Nanobody design against a GINS family protein

The target was a DNA replication complex GINS family protein from Nitrosopumilaceae, possibly a single domain of it.

Target sequence: MENIKELIEEINSRKPKDYEKMSIKEVSNELHKVMEFEQMIVKKIKLFEDDHQEPDLIKYAKMIYKKIIERETSLIQETYLKKIDSQYLNS

Starting nanobody, numbered sequentially along the chain: QVQLQESGGGLVQPGGSLRLSCAASGSISSFDMLGWYRQAPGKQRELVAAILSTGFIKYADSVKGRFTISRDNAKNTVYLQMNSLKPEDTAVYYCTAYDLDRDVMYWGQGTQVTVSS

Here is the predicted structure of the unmutated complex.
């Protein structure tokens, strides 16, 4: 079982991909992957909370994962809309 | 195979409000994107508002704070509430739906909105 420090490192090591070079379908798949990552984080934080691990680090982990997930999903969804716009605006 | 029909357009004074409706002939819950585009005379068609199947909503900068997109899946209807209307909002408004699996964008026939004193 991972600990809260290892989870924080995993969250902080995350970086966005070059979505502009992907197809509409590939960008949609990436959004699903980010949502799965969020679900995994939420489950692990709850386990560490129930295990009474370092509560200040849990609070920190909750803050940073929400920021990272929000930024990634926003970037992916903006890119998705740009691709739809580009493909269908000029027809 | 899906038909979209807009209604609720018309003539309104500056500062007024209109609510556009878009009725779909089938379920709207299956579309990856539902949206409103507009086209003013002599201009290119532009995105006004979109709602993704995830719940993510995007507005054009020119309408933020004034327009609200919403959906009612039970009625297969998409709405655009337009408040604080300005003459530059004058355009034909088109309802759209994007089907990712088929890679097809469906368009309504459009409804005219005219903002003039």
């Amino acid at each position: 079982m991972e600990n809260i420090k290892e989870l924080i490192e995993e969250i902080n090591s995350r970086k966005p991909k070059d979505y502009e070079k992907m197809s509409i379908k590939e960008v949609s798949n990436e959004l699903h992957k980010v949502m799965e990552f969020e679900q995994m984080i939420v489950k692990k934080i709850k386990l560490f909370e129930d295990d009474h691990q370092e509560p200040d680090l849990i609070k920190y982990a909750k803050m940073i994962y929400k920021k990272i997930i929000e930024r990634e999903t926003s970037l992916i969804q903006e890119t998705y809309l740009k691709k739809i716009d580009s493909q269908y605006l000029n027809s | 195979q899906v038909q979209l029909q807009e209604s609720g357009g018309g003539l309104v004074q500056p500062g007024g409000s209109l609510r556009l409706s878009c009725a779909a002939s089938g379920s709207i819950s299956s579309f990856d994107m539902l949206g409103w585009y507009r086209q003013a005379p002599g201009k290119q068609r532009e995105l006004v508002a979109a709602i993704l199947s995830t719940g993510f909503i995007k507005y054009a900068d020119s309408v933020k704070g004034r327009f609200t997109i919403s959906r009612d899946n039970a009625k297969n209807t998409v709405y655009l509430q337009m408040n604080s209307l300005k003459p530059e909002d004058t355009a034909v408004y088109y309802c759209t739906a994007y089907d990712l699996d088929r890679d097809v964008m469906y368009w309504g026939q459009g409804t005219q909105v005219t903002v003039s004193s």

All structures and outcomes here are computed predictions of the interface, and none has been checked by experiment.

The first variant changed T to H at position 54 in CDR2 and V to F at position 104 in CDR3, for a predicted loss against the starting design. T54 had hydrogen-bonded to target Q77, whereas histidine lay against target L31 and M35 without that bond. Either residue at 104 only grazed target Y88. The starting design remained the current lead.

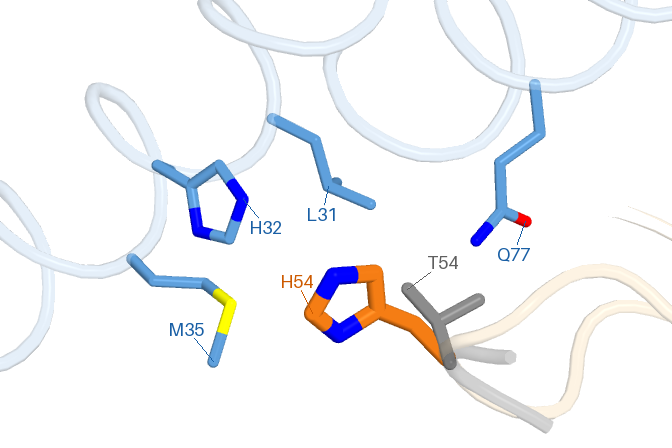
T to H at position 54 near target L31, H32, M35 and Q77, with the old side chain in gray, the new in orange and target residues in blue. The close-ups each come from a single predicted structure, whose polar contacts are dashed; the text follows the consensus of the predictions, so the two can differ.

Replacing Y with S at position 98 and V with T at position 104, both in CDR3, gave a large predicted loss. No reliable binding pose emerged. Y98 had lain against target I24, Y80, I84 and Y88, a hydrophobic surface that serine is probably too small to cover.

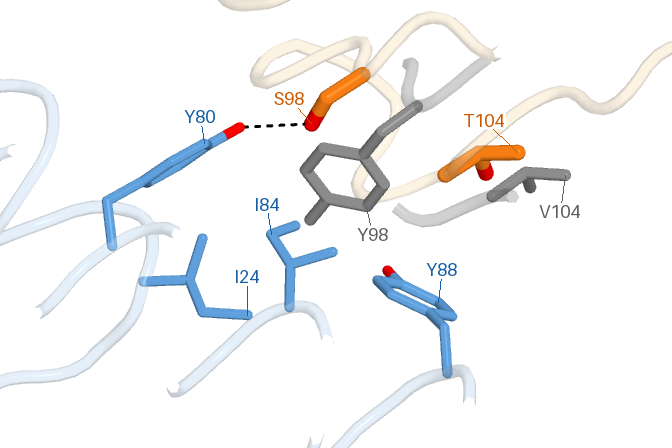
Y to S at position 98 and V to T at position 104, with target I24, Y80, I84 and Y88.

D to V at position 32 in CDR1, with L to I at position 52 in CDR2, produced a large predicted loss. Valine made fuller contact with target Y80 than aspartate had, and isoleucine kept the leucine's partners, target Q77, Y80 and L81. These contacts did not explain the result.

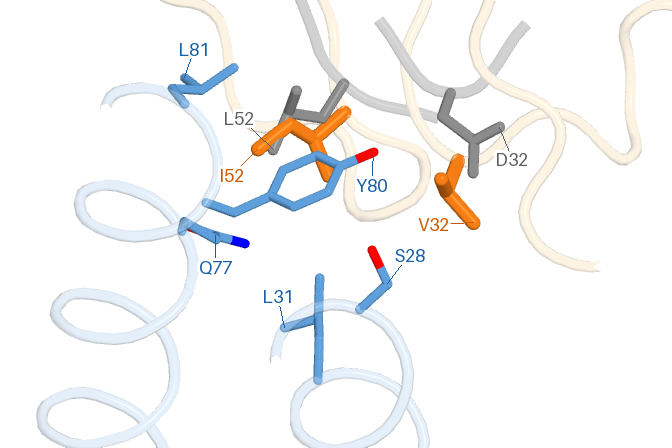
L to I at position 52 and D to V at position 32, with target S28, L31, Q77, Y80 and L81.

A large predicted loss followed D to L at position 32 and F to L at position 56 in CDR2. The complex could not be modelled with confidence. D32 had only brushed target Y80, while F56 had covered target Q77, E78 and L81. Losing either the charge or the ring could have been responsible.

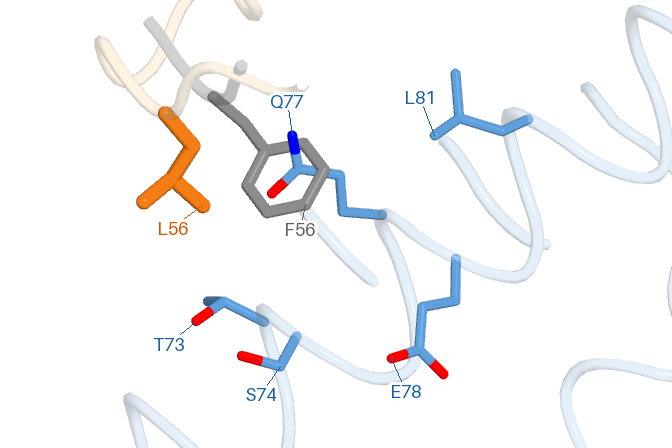
F to L at position 56, with target T73, S74, Q77, E78 and L81.

Within CDR2, T to W at position 54 and K to R at position 58 led to a large predicted loss. Tryptophan still hydrogen-bonded to target Q77 and added contact with target L31 and Y80, and arginine preserved the salt bridge to target E78. Binder F56 lost touch with E78, but little else accounted for the drop.

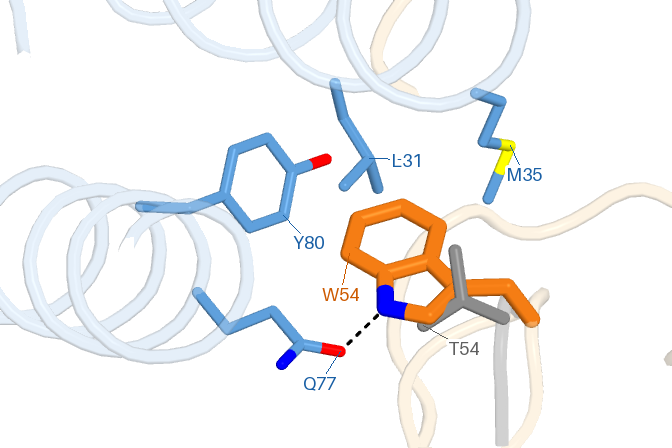
T to W at position 54, with target L31, M35, Q77 and Y80.

The next variant paired M to S at position 33 in CDR1 with K to R at position 58, and the outcome was a predicted loss. Arginine again held the salt bridge to target E78. Methionine had rested against target I84, which the short serine hardly reached, and binder M105 also lost I84. Thinner cover of this hydrophobic residue may have been the cost.

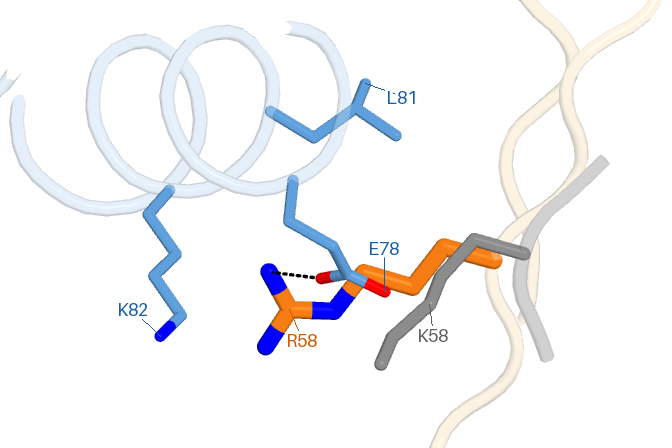
K to R at position 58, with target E78, L81 and K82.

A to G at position 50 and T to F at position 54, both in CDR2, came out as a predicted loss. Glycine gave up a faint contact with target L81. Phenylalanine exchanged the hydrogen bond to target Q77 for packing against target L31, H32 and M35, while in CDR3, Y98 left target Y80 and M105 left target I84.

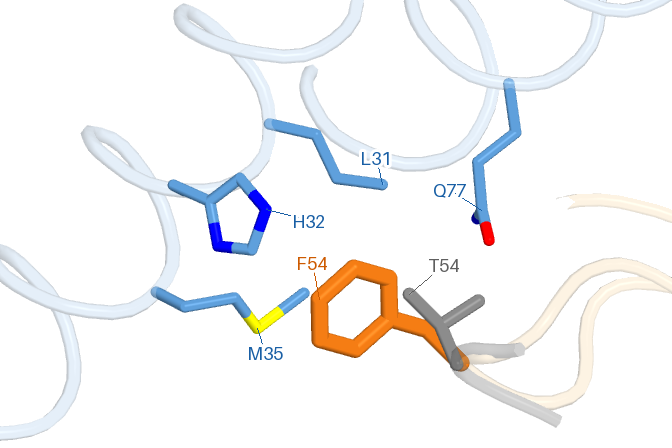
T to F at position 54, with target L31, H32, M35 and Q77.

Changing D to E at position 32 and M to N at position 33 brought a large predicted loss. No dependable pose was found. Glutamate kept the charge on a longer side chain, and asparagine put a polar group where methionine had met target I84, plausibly a poor match.

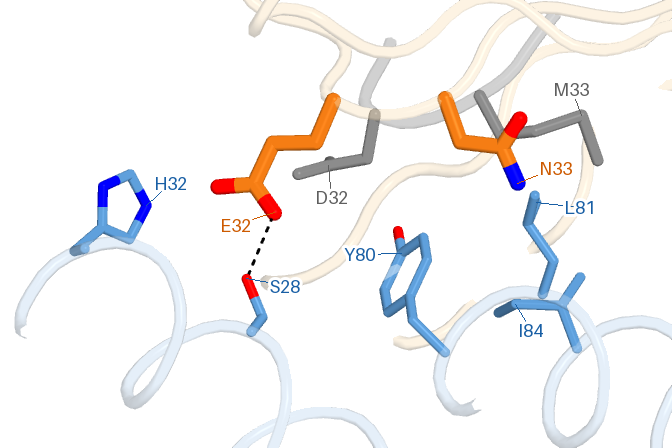
M to N at position 33 and D to E at position 32, with target S28, H32, Y80, L81 and I84.

F to W at position 56, together with M to P at position 105 in CDR3, yielded a predicted gain. Tryptophan spread a larger ring over the same target Q77, E78 and L81, and proline kept target Y88 but released I84. Binder D32 gained a hydrogen bond to target Y80, and framework L47 reached target L81, although some packing elsewhere lapsed. Neither replacement could be credited alone, and both were carried into the current lead.

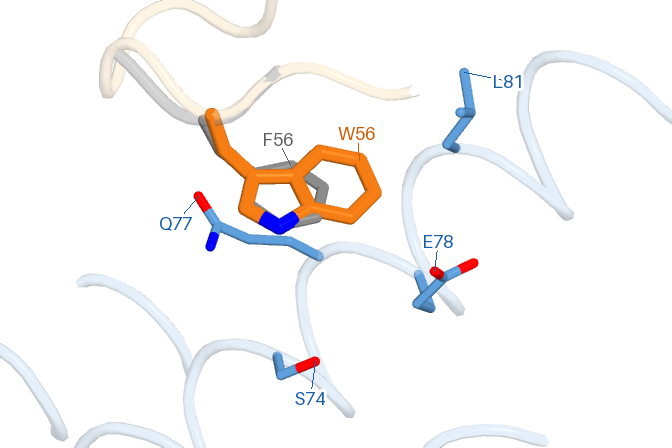
F to W at position 56, with target S74, Q77, E78 and L81.

L to F at position 52 and W to Y at position 56 gave a predicted gain over the current lead. The pose shifted. F52 added target L31 and L81 to the leucine's Q77 and Y80. Y56 left the tryptophan's site for target L31, V34, M35, I69 and T73 and hydrogen-bonded to target E38. Tyrosine seemed well suited there, with a ring for the mostly nonpolar surface and a hydroxyl for the carboxylate. Binder D32 also gained a hydrogen bond to target S28, while T54 lost its bond to target Q77. This variant became the current lead.

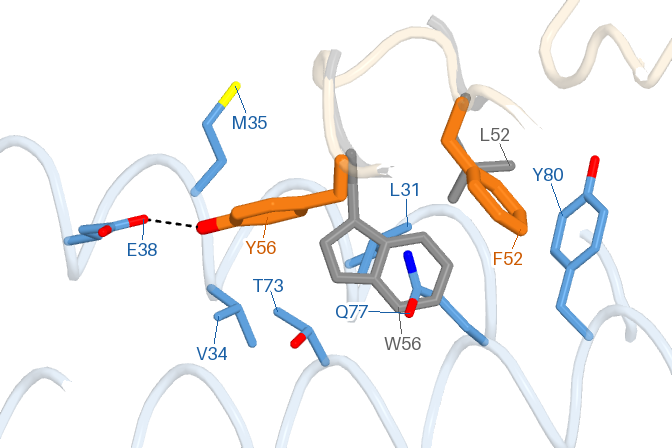
W to Y at position 56 and L to F at position 52, with the old binder laid onto the new pose beside target L31, V34, M35, E38, T73, Q77 and Y80.

A single replacement, P to F at position 105, produced a predicted gain. Proline had contacted target Y88, and phenylalanine reached both Y88 and I84, probably filling this hydrophobic patch more completely. Binder Y37 regained target L89, Y98 regained target Y80, and the I57 backbone hydrogen-bonded to target Q77. F105 joined the current lead.

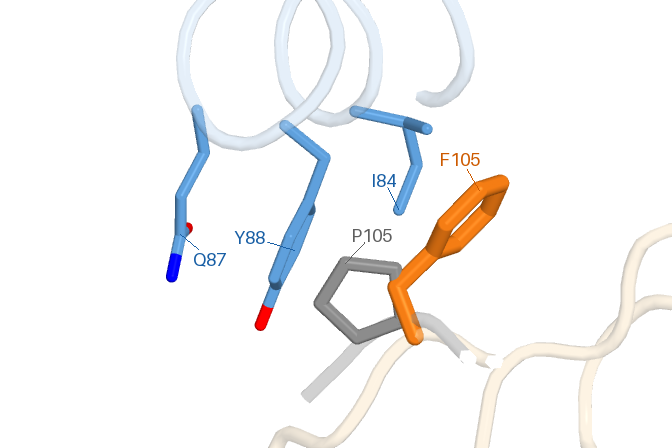
P to F at position 105, with target I84, Q87 and Y88.

With M to Q at position 33 and F to L at position 52, the result was a large predicted loss. Residue 33 moved from target Y80 to L81 and I84, and leucine fell short of target L31. Binder D32 lost its hydrogen bonds to target S28 and Y80, suggesting that CDR1 had been unseated.

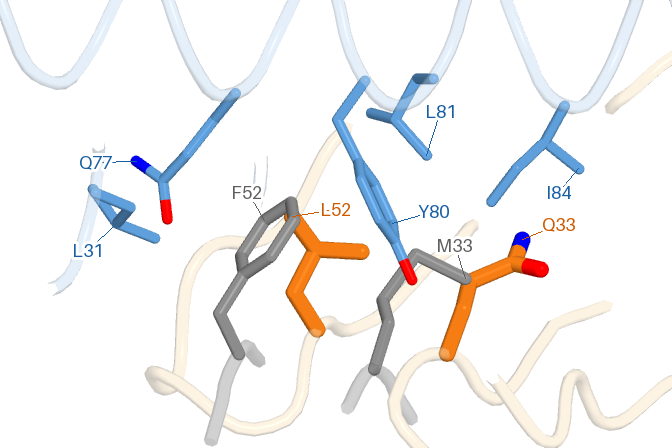
F to L at position 52 and M to Q at position 33, with target L31, Q77, Y80, L81 and I84.

D to V at position 32 and T to Q at position 54 incurred a large predicted loss. The binder could not be placed reliably. Valine's side chain cannot form the hydrogen bonds D32 had made to target S28 and Y80, and glutamine was longer than the threonine that had fitted against target L31, H32 and M35.

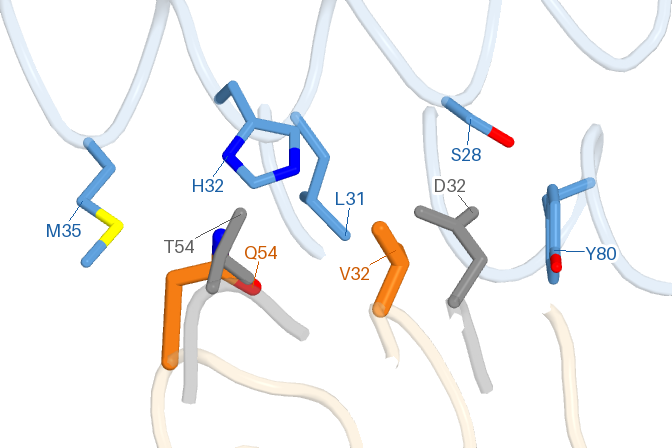
T to Q at position 54 and D to V at position 32, with target S28, L31, H32, M35 and Y80.

Another variant combined F to L at position 52 with T to L at position 54, for a large predicted loss. L54 kept the threonine's partners, but L52 lost target L31 and L81. Binder Y56 also lost target V34 and its bond to target E38, so the ring at 52 may have helped hold Y56 in place.

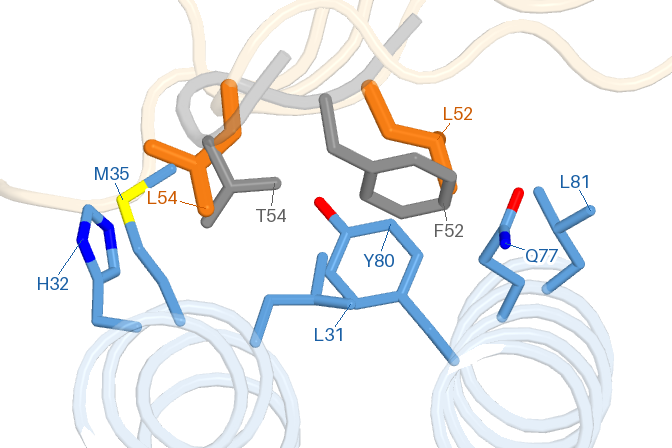
F to L at position 52 and T to L at position 54, with target L31, H32, M35, Q77, Y80 and L81.

A large predicted loss came from D to Q at position 32 and L to F at position 100 in CDR3. Glutamine still hydrogen-bonded to target S28 but no longer to Y80, and phenylalanine moved from target I24 and K25 to S28 and N29. The hydrogen bonds from binder Y37 to target D85 and binder S53 to target H32 disappeared, as though the bulkier pair had displaced the binder.

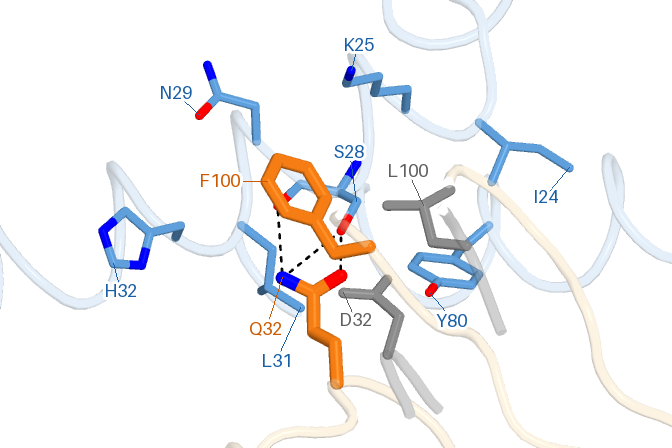
D to Q at position 32 and L to F at position 100, with target I24, K25, S28, N29, L31, H32 and Y80.

Replacing T with I at position 54 and Y with I at position 56 caused a large predicted loss. I54 kept target L31 and M35 but not H32. I56 touched only target Q77, abandoning the tyrosine's nonpolar patch and its bond to target E38, which was the likelier source of the damage.

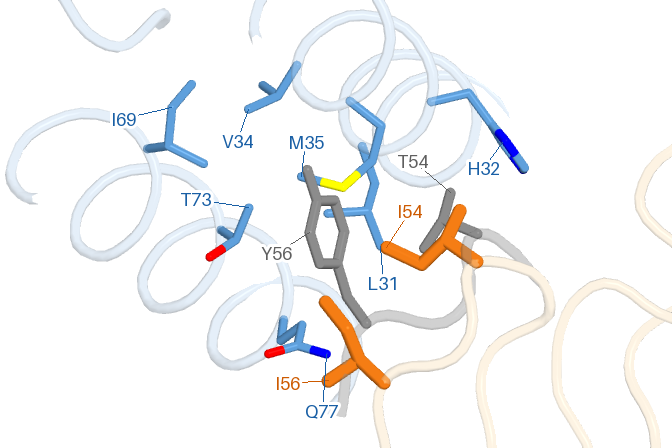
Y to I at position 56 and T to I at position 54, with target L31, H32, V34, M35, I69, T73 and Q77.

Y to F at position 98 left the prediction essentially unchanged. Phenylalanine covered the same target I24, Y80, I84 and Y88, suggesting that the ring mattered more than the hydroxyl. The current lead kept Y98.

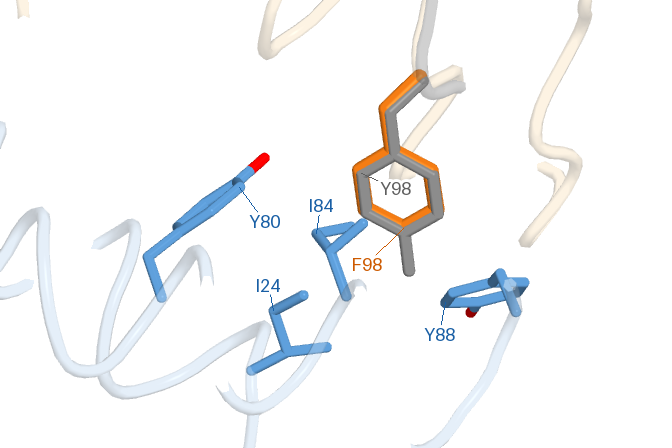
Y to F at position 98, with target I24, Y80, I84 and Y88.

Y to R at position 56 with L to I at position 100 resulted in a predicted loss. Arginine formed a salt bridge with target E38 and kept T73, but gave up target L31, V34, M35 and I69. Isoleucine retained target K25 and lost I24. The new charge pair apparently did not make up for the missing hydrophobic contact.

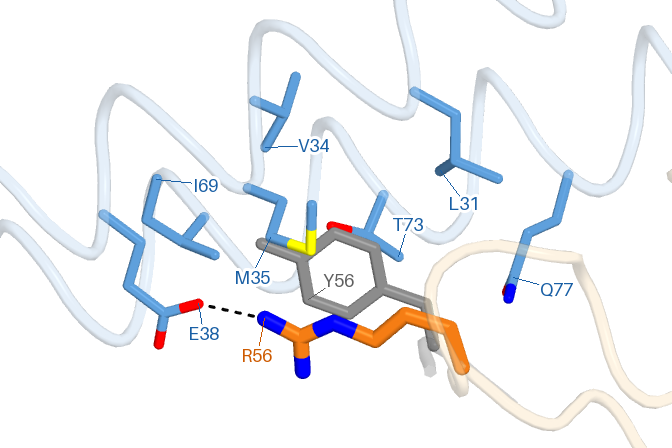
Y to R at position 56, with target L31, V34, M35, E38, I69, T73 and Q77.

The best design carried L to F at position 52, F to Y at position 56 and M to F at position 105. It had a confidently modelled interface and was a large predicted gain over the start.

Final sequence: QVQLQESGGGLVQPGGSLRLSCAASGSISSFDMLGWYRQAPGKQRELVAAIFSTGYIKYADSVKGRFTISRDNAKNTVYLQMNSLKPEDTAVYYCTAYDLDRDVFYWGQGTQVTVSS

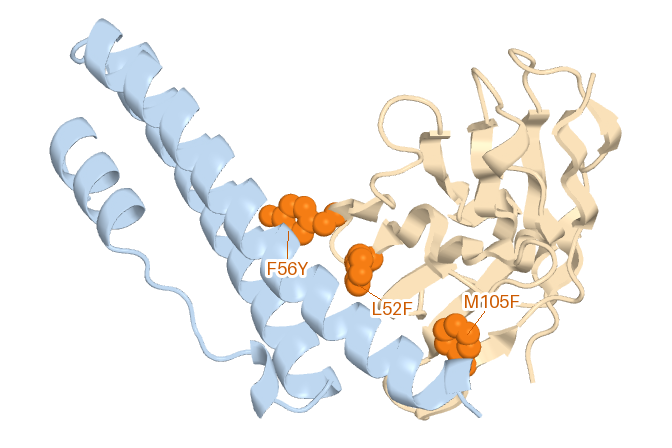
The whole final complex, with the target in pale blue, the binder in pale orange and side chains that differ from the start as orange spheres.

On this helical target surface, the predictions favored aromatic side chains over two hydrophobic patches. In CDR2, F52 covered target L31, Y80 and L81, and Y56 covered target L31, V34, M35 and I69 while hydrogen-bonding to E38. In CDR3, Y or F at 98 and F at 105 covered the patch around target I84 and Y88, with binder L100 against target I24 and K25. Polar support came from binder D32 to target S28 and Y80, binder K58 to target E78, binder Y37 to target D85, and binder D103 to target Q87 and Y88.

The predictions disfavored variants that replaced D32, put a polar residue in place of M33, enlarged T54, or removed the ring at 52, 56 or 98. All of those replacements came in pairs, so their individual costs remained uncertain.